Scientist: The target is the acetolactate synthase 2 small subunit from Gammaproteobacteria.

Target sequence: MKHTLFIVAKQRPEVLERLLRVTRHRGFSIINMQVHLNDEGLIEVNMQVQSARAVTLLSNQLDKLIDVTCCEVLNNANSAHCANE

Starting minibinder sequence: SFYFYDFSKEQRRLVKIVMEKLKKVRSVEDFKRVAKEVAKMKLNGRKLRVIAHEDKKTGNLILEVNGQYRFTVDLKKKRVISIEMRFEEENQ

The two are predicted to dock like this:
Amino acid sequence: MKHTLFIVAKQRPEVLERLLRVTRHRGFSIINMQVHLNDEGLIEVNMQVQSARAVTLLSNQLDKLIDVTCCEVLNNANSAHCANE
Amino acid sequence: SFYFYDFSKEQRRLVKIVMEKLKKVRSVEDFKRVAKEVAKMKLNGRKLRVIAHEDKKTGNLILEVNGQYRFTVDLKKKRVISIEMRFEEENQ
Repeated sequence: MKHTLFIVAKQRPEVLERLLRVTRHRGFSIINMQVHLNDEGLIEVNMQVQSARAVTLLSNQLDKLIDVTCCEVLNNANSAHCANE
Repeated sequence: SFYFYDFSKEQRRLVKIVMEKLKKVRSVEDFKRVAKEVAKMKLNGRKLRVIAHEDKKTGNLILEVNGQYRFTVDLKKKRVISIEMRFEEENQ
């Protein structure tokens, strides 16, 4: 099942690698990643993943990572917003 | 794994190098020079397919590499404002 996660994090050298590592360790395949770098030293990431596992386990883990300020699962609904900016 | 280390190590280096080159872009001429430099780089022994163009709606400069990476540069801000990375395409 495919999921899209929207992640806001501080722009640090290792944050993208950490996102990828945790995602893979939880058993999710990564299809693509779009990264937007804003003027405030943050990155906004849209990551599309695929797994049979519950995506909330991944999103909860990503939300706990250092430098991650929010992680939201965008299911097949198109109402998306980073409410926790 | 397929996985992030074996697959992404060389791709991570590519993205890092391209980002560092694009940070120095101050003009369209600089951008064209970076595009030529990236086109000479190799990934897994193969030359990169590079497409460089301007988004006429925004005035941003777009660098596409191998159909997998798309870098957007804002010349007013003199920096990369977005990166799109495709790792494996499952289809539409």

All structures and binding effects here come from computation rather than measurement.

What does K16R do in the binder's first helix, where Lys16 has no steady target contact?

Colleague: Predicted affinity increases, making this the best design so far. The new arginine forms a salt bridge with target Glu17, probably helped by its longer reach.

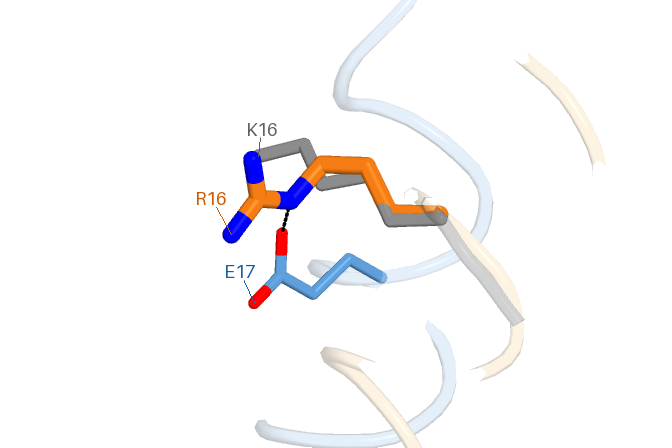
K16R is shown near target Glu17, with the old binder laid onto the new pose, the old side chain gray, the new one orange and target residues blue. Throughout, dashed lines are the polar contacts of just the one model drawn; the discussion ignores those that don't recur across predictions.

Scientist: Keeping that, what about F4L with E89T? In the binder's loops, Phe4 grazes target Arg24, and Glu89 has no lasting partner.

Colleague: The pair is predicted to be harmless, but offers no gain and is dropped. The leucine still grazes Arg24, and the threonine just reaches target Ser29. Such light contacts probably contribute little.

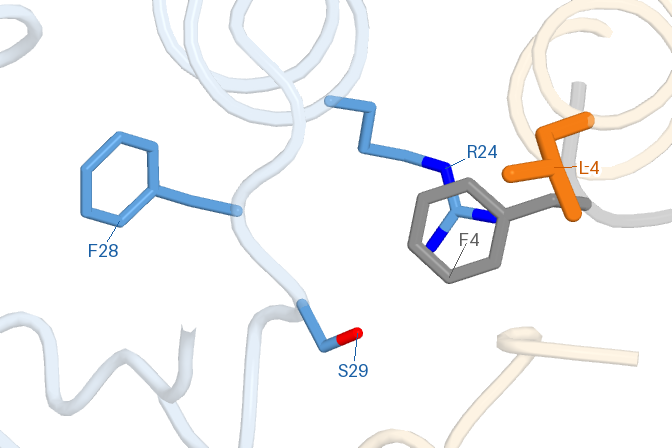
F4L is shown with target Arg24, Phe28 and Ser29.

Scientist: And R16S with F87W? Binder Arg16 pairs with target Glu17, while loop residue Phe87 rests against target Ile30 and Ile31, sharing a backbone hydrogen bond with the latter.

Colleague: Predicted affinity holds steady, and neither is kept. Tryptophan preserves the phenylalanine's contacts, while serine loses the salt bridge. That bridge may be dispensable here, or the larger ring may offset its loss.

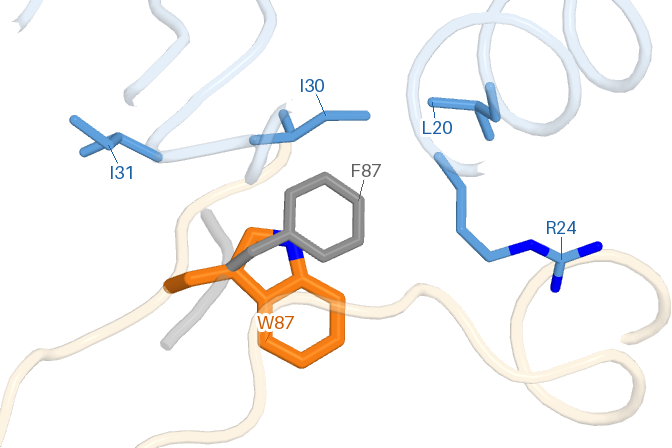
F87W is shown with target Leu20, Arg24, Ile30 and Ile31.

Scientist: What about E90A? Binder Glu90 sits in a loop without consistently meeting the target.

Colleague: It is predicted to be harmless and is left out. Alanine finds no partner either, which likely explains the indifference.

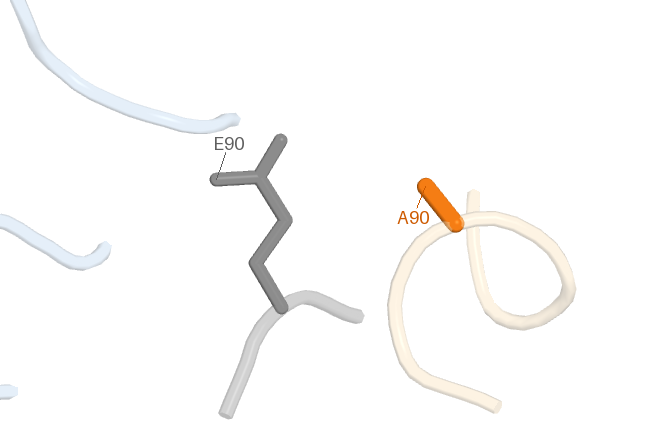
E90A is shown with the old binder laid onto the new pose and no target residue close enough to draw.

Scientist: R86E reverses a charge on the binder's fourth strand, where Arg86 brushes target Ile31 and Asn32. What follows?

Colleague: There is little change in predicted affinity, so arginine stays. Glutamate brushes the same two uncharged residues, suggesting that charge matters little here.

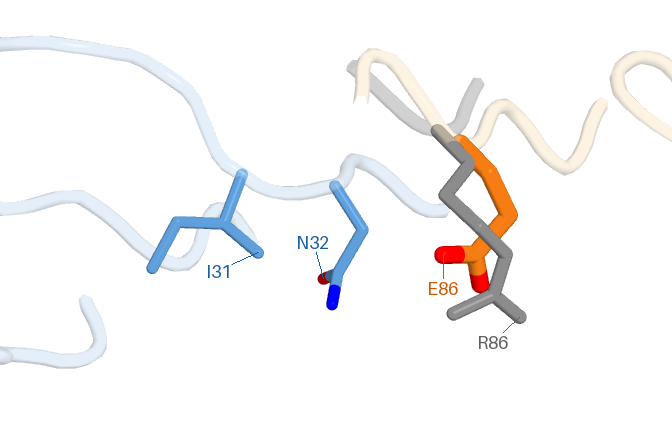
R86E is shown with target Ile31 and Asn32.

Scientist: How does I83W fare? On that strand, binder Ile83 lies against target Val35, and their backbones share a hydrogen bond.

Colleague: Predicted affinity decreases, so isoleucine remains. Tryptophan keeps those contacts and adds target Leu16 and Met33, but binder Arg16 loses its salt bridge and binder Arg12 leaves target Leu20 and Arg21. The bulky ring may gain its contacts by nudging the binder's helix away.

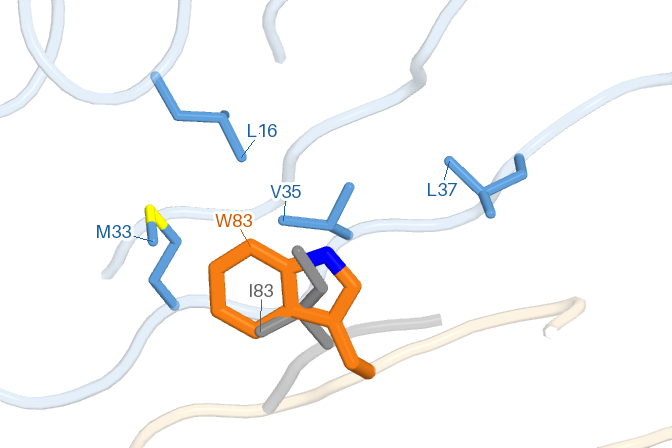
I83W is shown with target Leu16, Met33, Val35 and Leu37.

Scientist: What about R12D with S82L? In the binder, helix residue Arg12 lies against target Glu17, Leu20 and Arg21, and strand residue Ser82 against target His36.

Colleague: Predicted affinity increases greatly, and both enter the best design so far. The aspartate still touches Leu20 and forms a salt bridge with target Arg24, while the leucine rests on His36. A short acidic side chain plausibly suits the target's arginines better than another positive charge, and leucine may cover the histidine ring better. Neither mutation can be credited alone.

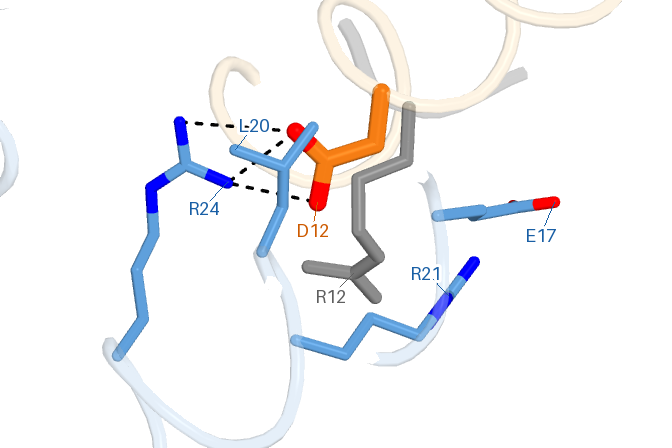
R12D is shown with target Glu17, Leu20, Arg21 and Arg24.

Scientist: From there, what does R49V do? Binder Arg49 is a loop residue with no regular target contact.

Colleague: The mutation is predicted to be harmless, though it is not adopted. Valine also makes no steady contact, so the position appears to lie outside the interface.

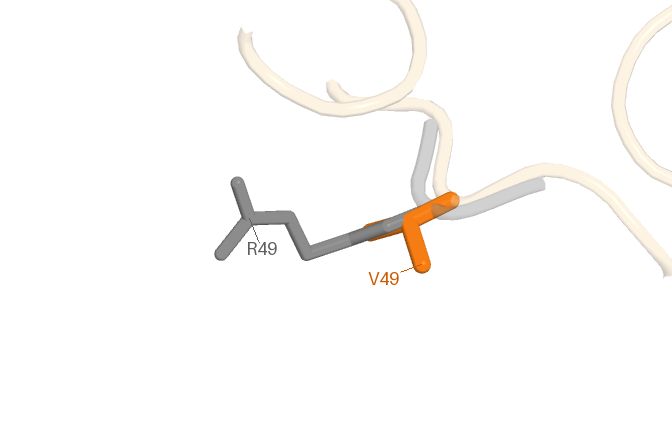
R49V is shown with no target residue near enough to draw.

Scientist: And M85Y? Binder Met85, on the fourth strand, nestles against target Leu16 and Met33, with a backbone hydrogen bond to Met33.

Colleague: That is predicted to be very harmful, and methionine stays. The binder can no longer be placed reliably, so its contacts are unknown. A rigid ring with a polar tip may not fit where flexible methionine does.

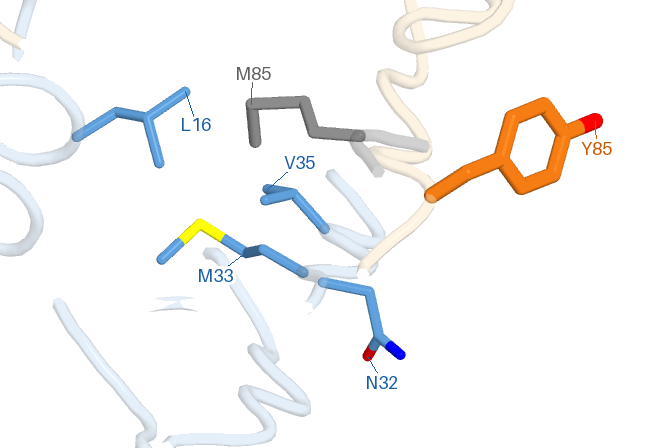
M85Y is laid onto the earlier design's pose beside target Leu16, Asn32, Met33 and Val35.

Scientist: What happens with V15T, where Val15 in the binder's helix lightly touches target Leu16?

Colleague: Predicted affinity is about the same, and valine is retained. The more polar threonine gives up that touch, which apparently contributes little.

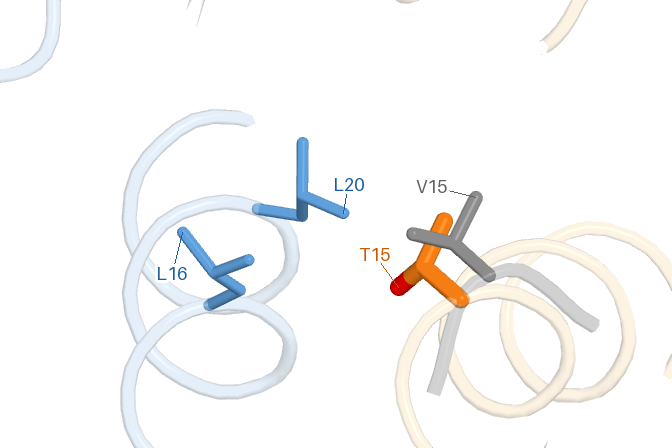
V15T is shown with target Leu16 and Leu20.

Scientist: How about M85L, replacing the binder methionine that meets target Leu16 and Met33?

Colleague: Leucine is predicted to be harmless but is not carried forward. It loses Leu16 while keeping both the packing and the backbone bond with Met33. Set beside tyrosine, this suggests the site accepts nonpolar side chains of roughly methionine's size.

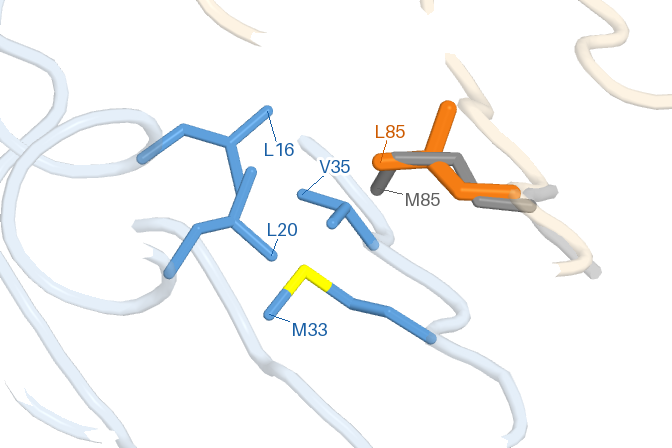
M85L is shown with target Leu16, Leu20, Met33 and Val35.

Scientist: What does M19W do? Met19, in the binder's helix, only just reaches target Leu37.

Colleague: It is predicted to be very helpful and gives the best design so far. Tryptophan lies against target Gln11, Arg12, Pro13, Leu16 and Leu37, probably filling space that methionine leaves open. Further along the helix, binder Ser8 gains a hydrogen bond to target Arg21, and binder Lys9 and Asp12 settle against that same arginine.

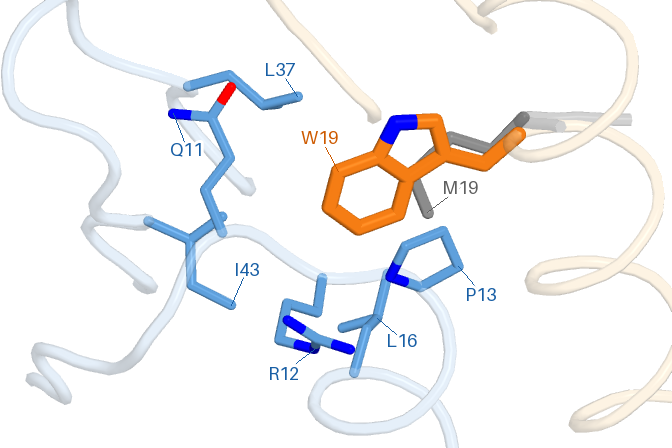
M19W is shown with target Gln11, Arg12, Pro13, Leu16, Leu37 and Ile43.

Scientist: With that tryptophan in place, what about I81F? Binder Ile81, on the fourth strand, shares a backbone hydrogen bond with target Leu37.

Colleague: Predicted affinity decreases sharply, so the mutation is discarded. No trustworthy arrangement of the complex emerges, leaving no contacts to explain the loss. Isoleucine's branched shape favors strands, and the larger ring might disturb the pairing.

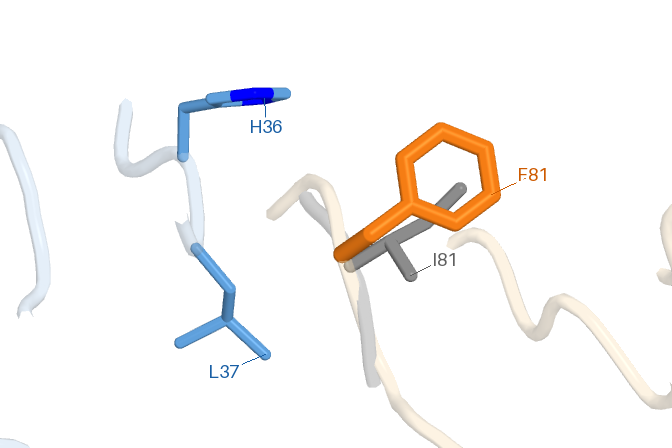
I81F is shown with target His36 and Leu37.

Scientist: And K9E with R16Q? In the binder's helix, Lys9 leans on target Arg21, while Arg16 lies along target Pro13, Glu14 and Glu17, forming a salt bridge with the last.

Colleague: Together they are predicted to be very harmful, and neither is kept. The glutamate has no stable contact, and the glutamine only skims Pro13. Binder Ser8 and Asp12 also lose their hold on target Arg21. The helix seems to loosen, though either mutation or both could be responsible.

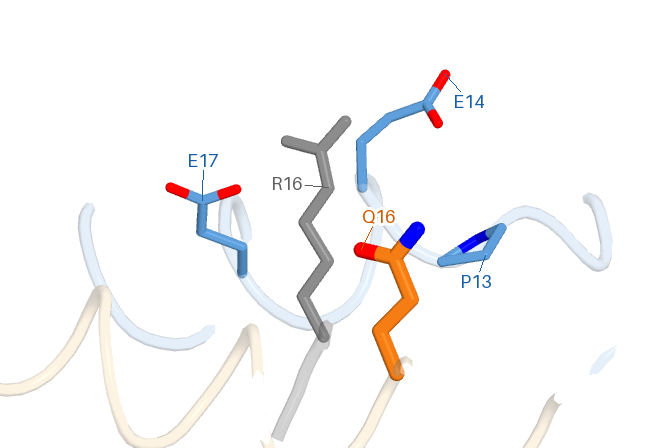
R16Q is shown with target Pro13, Glu14 and Glu17.

Scientist: D12E lengthens a side chain by one carbon. Binder Asp12 touches target Leu20, Arg21 and Arg24, with salt bridges to both arginines. What is the result?

Colleague: Predicted affinity decreases steeply, so aspartate stays. Glutamate keeps both bridges but comes close to the like charge of target Glu17. Binder Ser8 and Lys9 also lose their contacts with the target's arginines. The position seems to depend on length as well as charge.

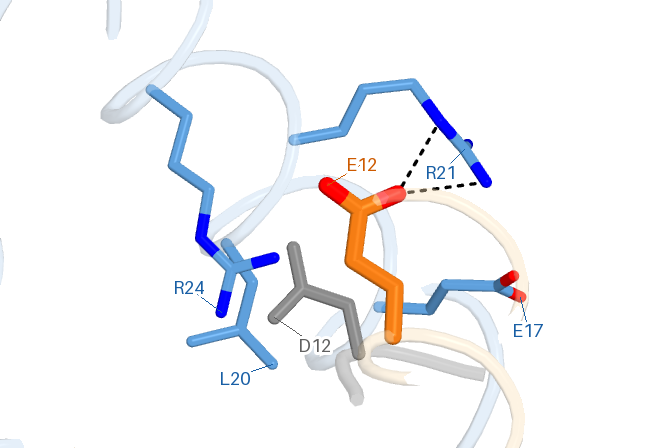
D12E is shown with target Glu17, Leu20, Arg21 and Arg24.

Scientist: What about R79N? Binder Arg79, on the fourth strand, hydrogen-bonds to the backbone of target Leu37 and Asn38 and forms a salt bridge with target Asp39.

Colleague: This is predicted to be strongly harmful, and arginine remains. Asparagine trades those links for a hydrogen bond to target Gln11, and the binder's helix loses contacts with target Arg21. It probably lacks the reach and charge to secure this end of the strand.

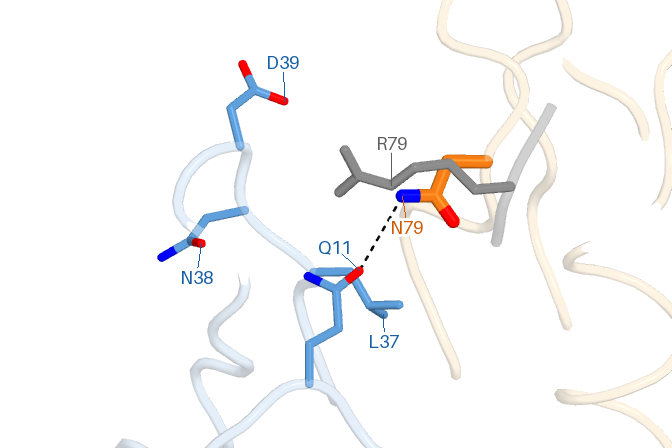
R79N is shown with target Gln11, Leu37, Asn38 and Asp39.

Scientist: How do S8D and E84V fare together? Binder Ser8 hydrogen-bonds to target Arg21 and touches target Arg24, while binder Glu84, on the strand, skims target Met33 and Gln34.

Colleague: Predicted affinity decreases greatly, and both are dropped. The complex cannot be modelled with confidence, so the cause is unclear and cannot be assigned to either mutation. Adding an acid near arginines does not guarantee a gain.

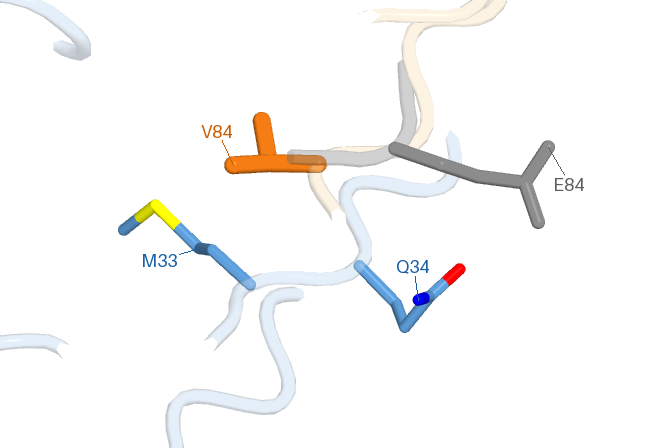
E84V is laid onto the earlier design's pose beside target Met33 and Gln34.

Scientist: Which design is best overall?

Colleague: The one carrying R12D, K16R, M19W and S82L. Its predicted affinity is far above the starting design's, and its interface is modelled with confidence.

Final sequence: SFYFYDFSKEQDRLVRIVWEKLKKVRSVEDFKRVAKEVAKMKLNGRKLRVIAHEDKKTGNLILEVNGQYRFTVDLKKKRVILIEMRFEEENQ

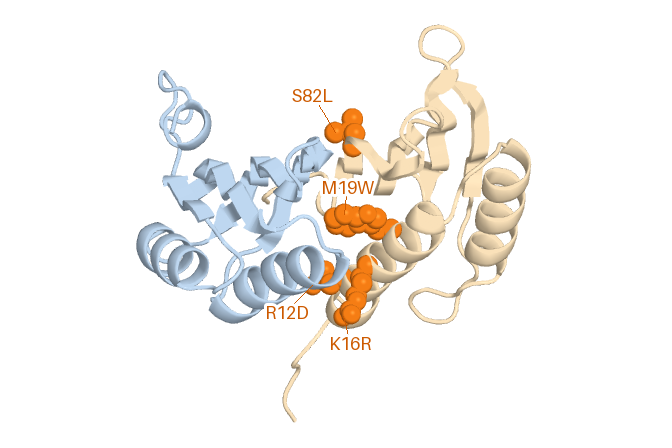
The final complex is shown with the target pale blue, the binder pale orange and side chains that differ from the start as orange spheres.

Scientist: What does this target want from a binder?

Colleague: The predictions favor a paired strand with a helix alongside. Binder Ile81, Ile83, Met85 and Phe87 make backbone hydrogen bonds with target Leu37, Val35, Met33 and Ile31, respectively. Medium-sized nonpolar side chains suit the first three positions, and an aromatic ring sits comfortably at the fourth. Binder Arg79 supplies a long, positive side chain for target Asp39, and binder Leu82 covers target His36.

On the binder's helix, the predictions favor a broad tryptophan at 19, a short acid at 12 facing target Arg21 and Arg24, and arginine over lysine at 16 facing target Glu17. Binder Ser8 and Lys9 add contacts with target Arg21.

They argue against aromatic rings at binder positions 81, 83 and 85, a longer acid at 12, a short neutral residue at 79, and the pairs K9E with R16Q and S8D with E84V.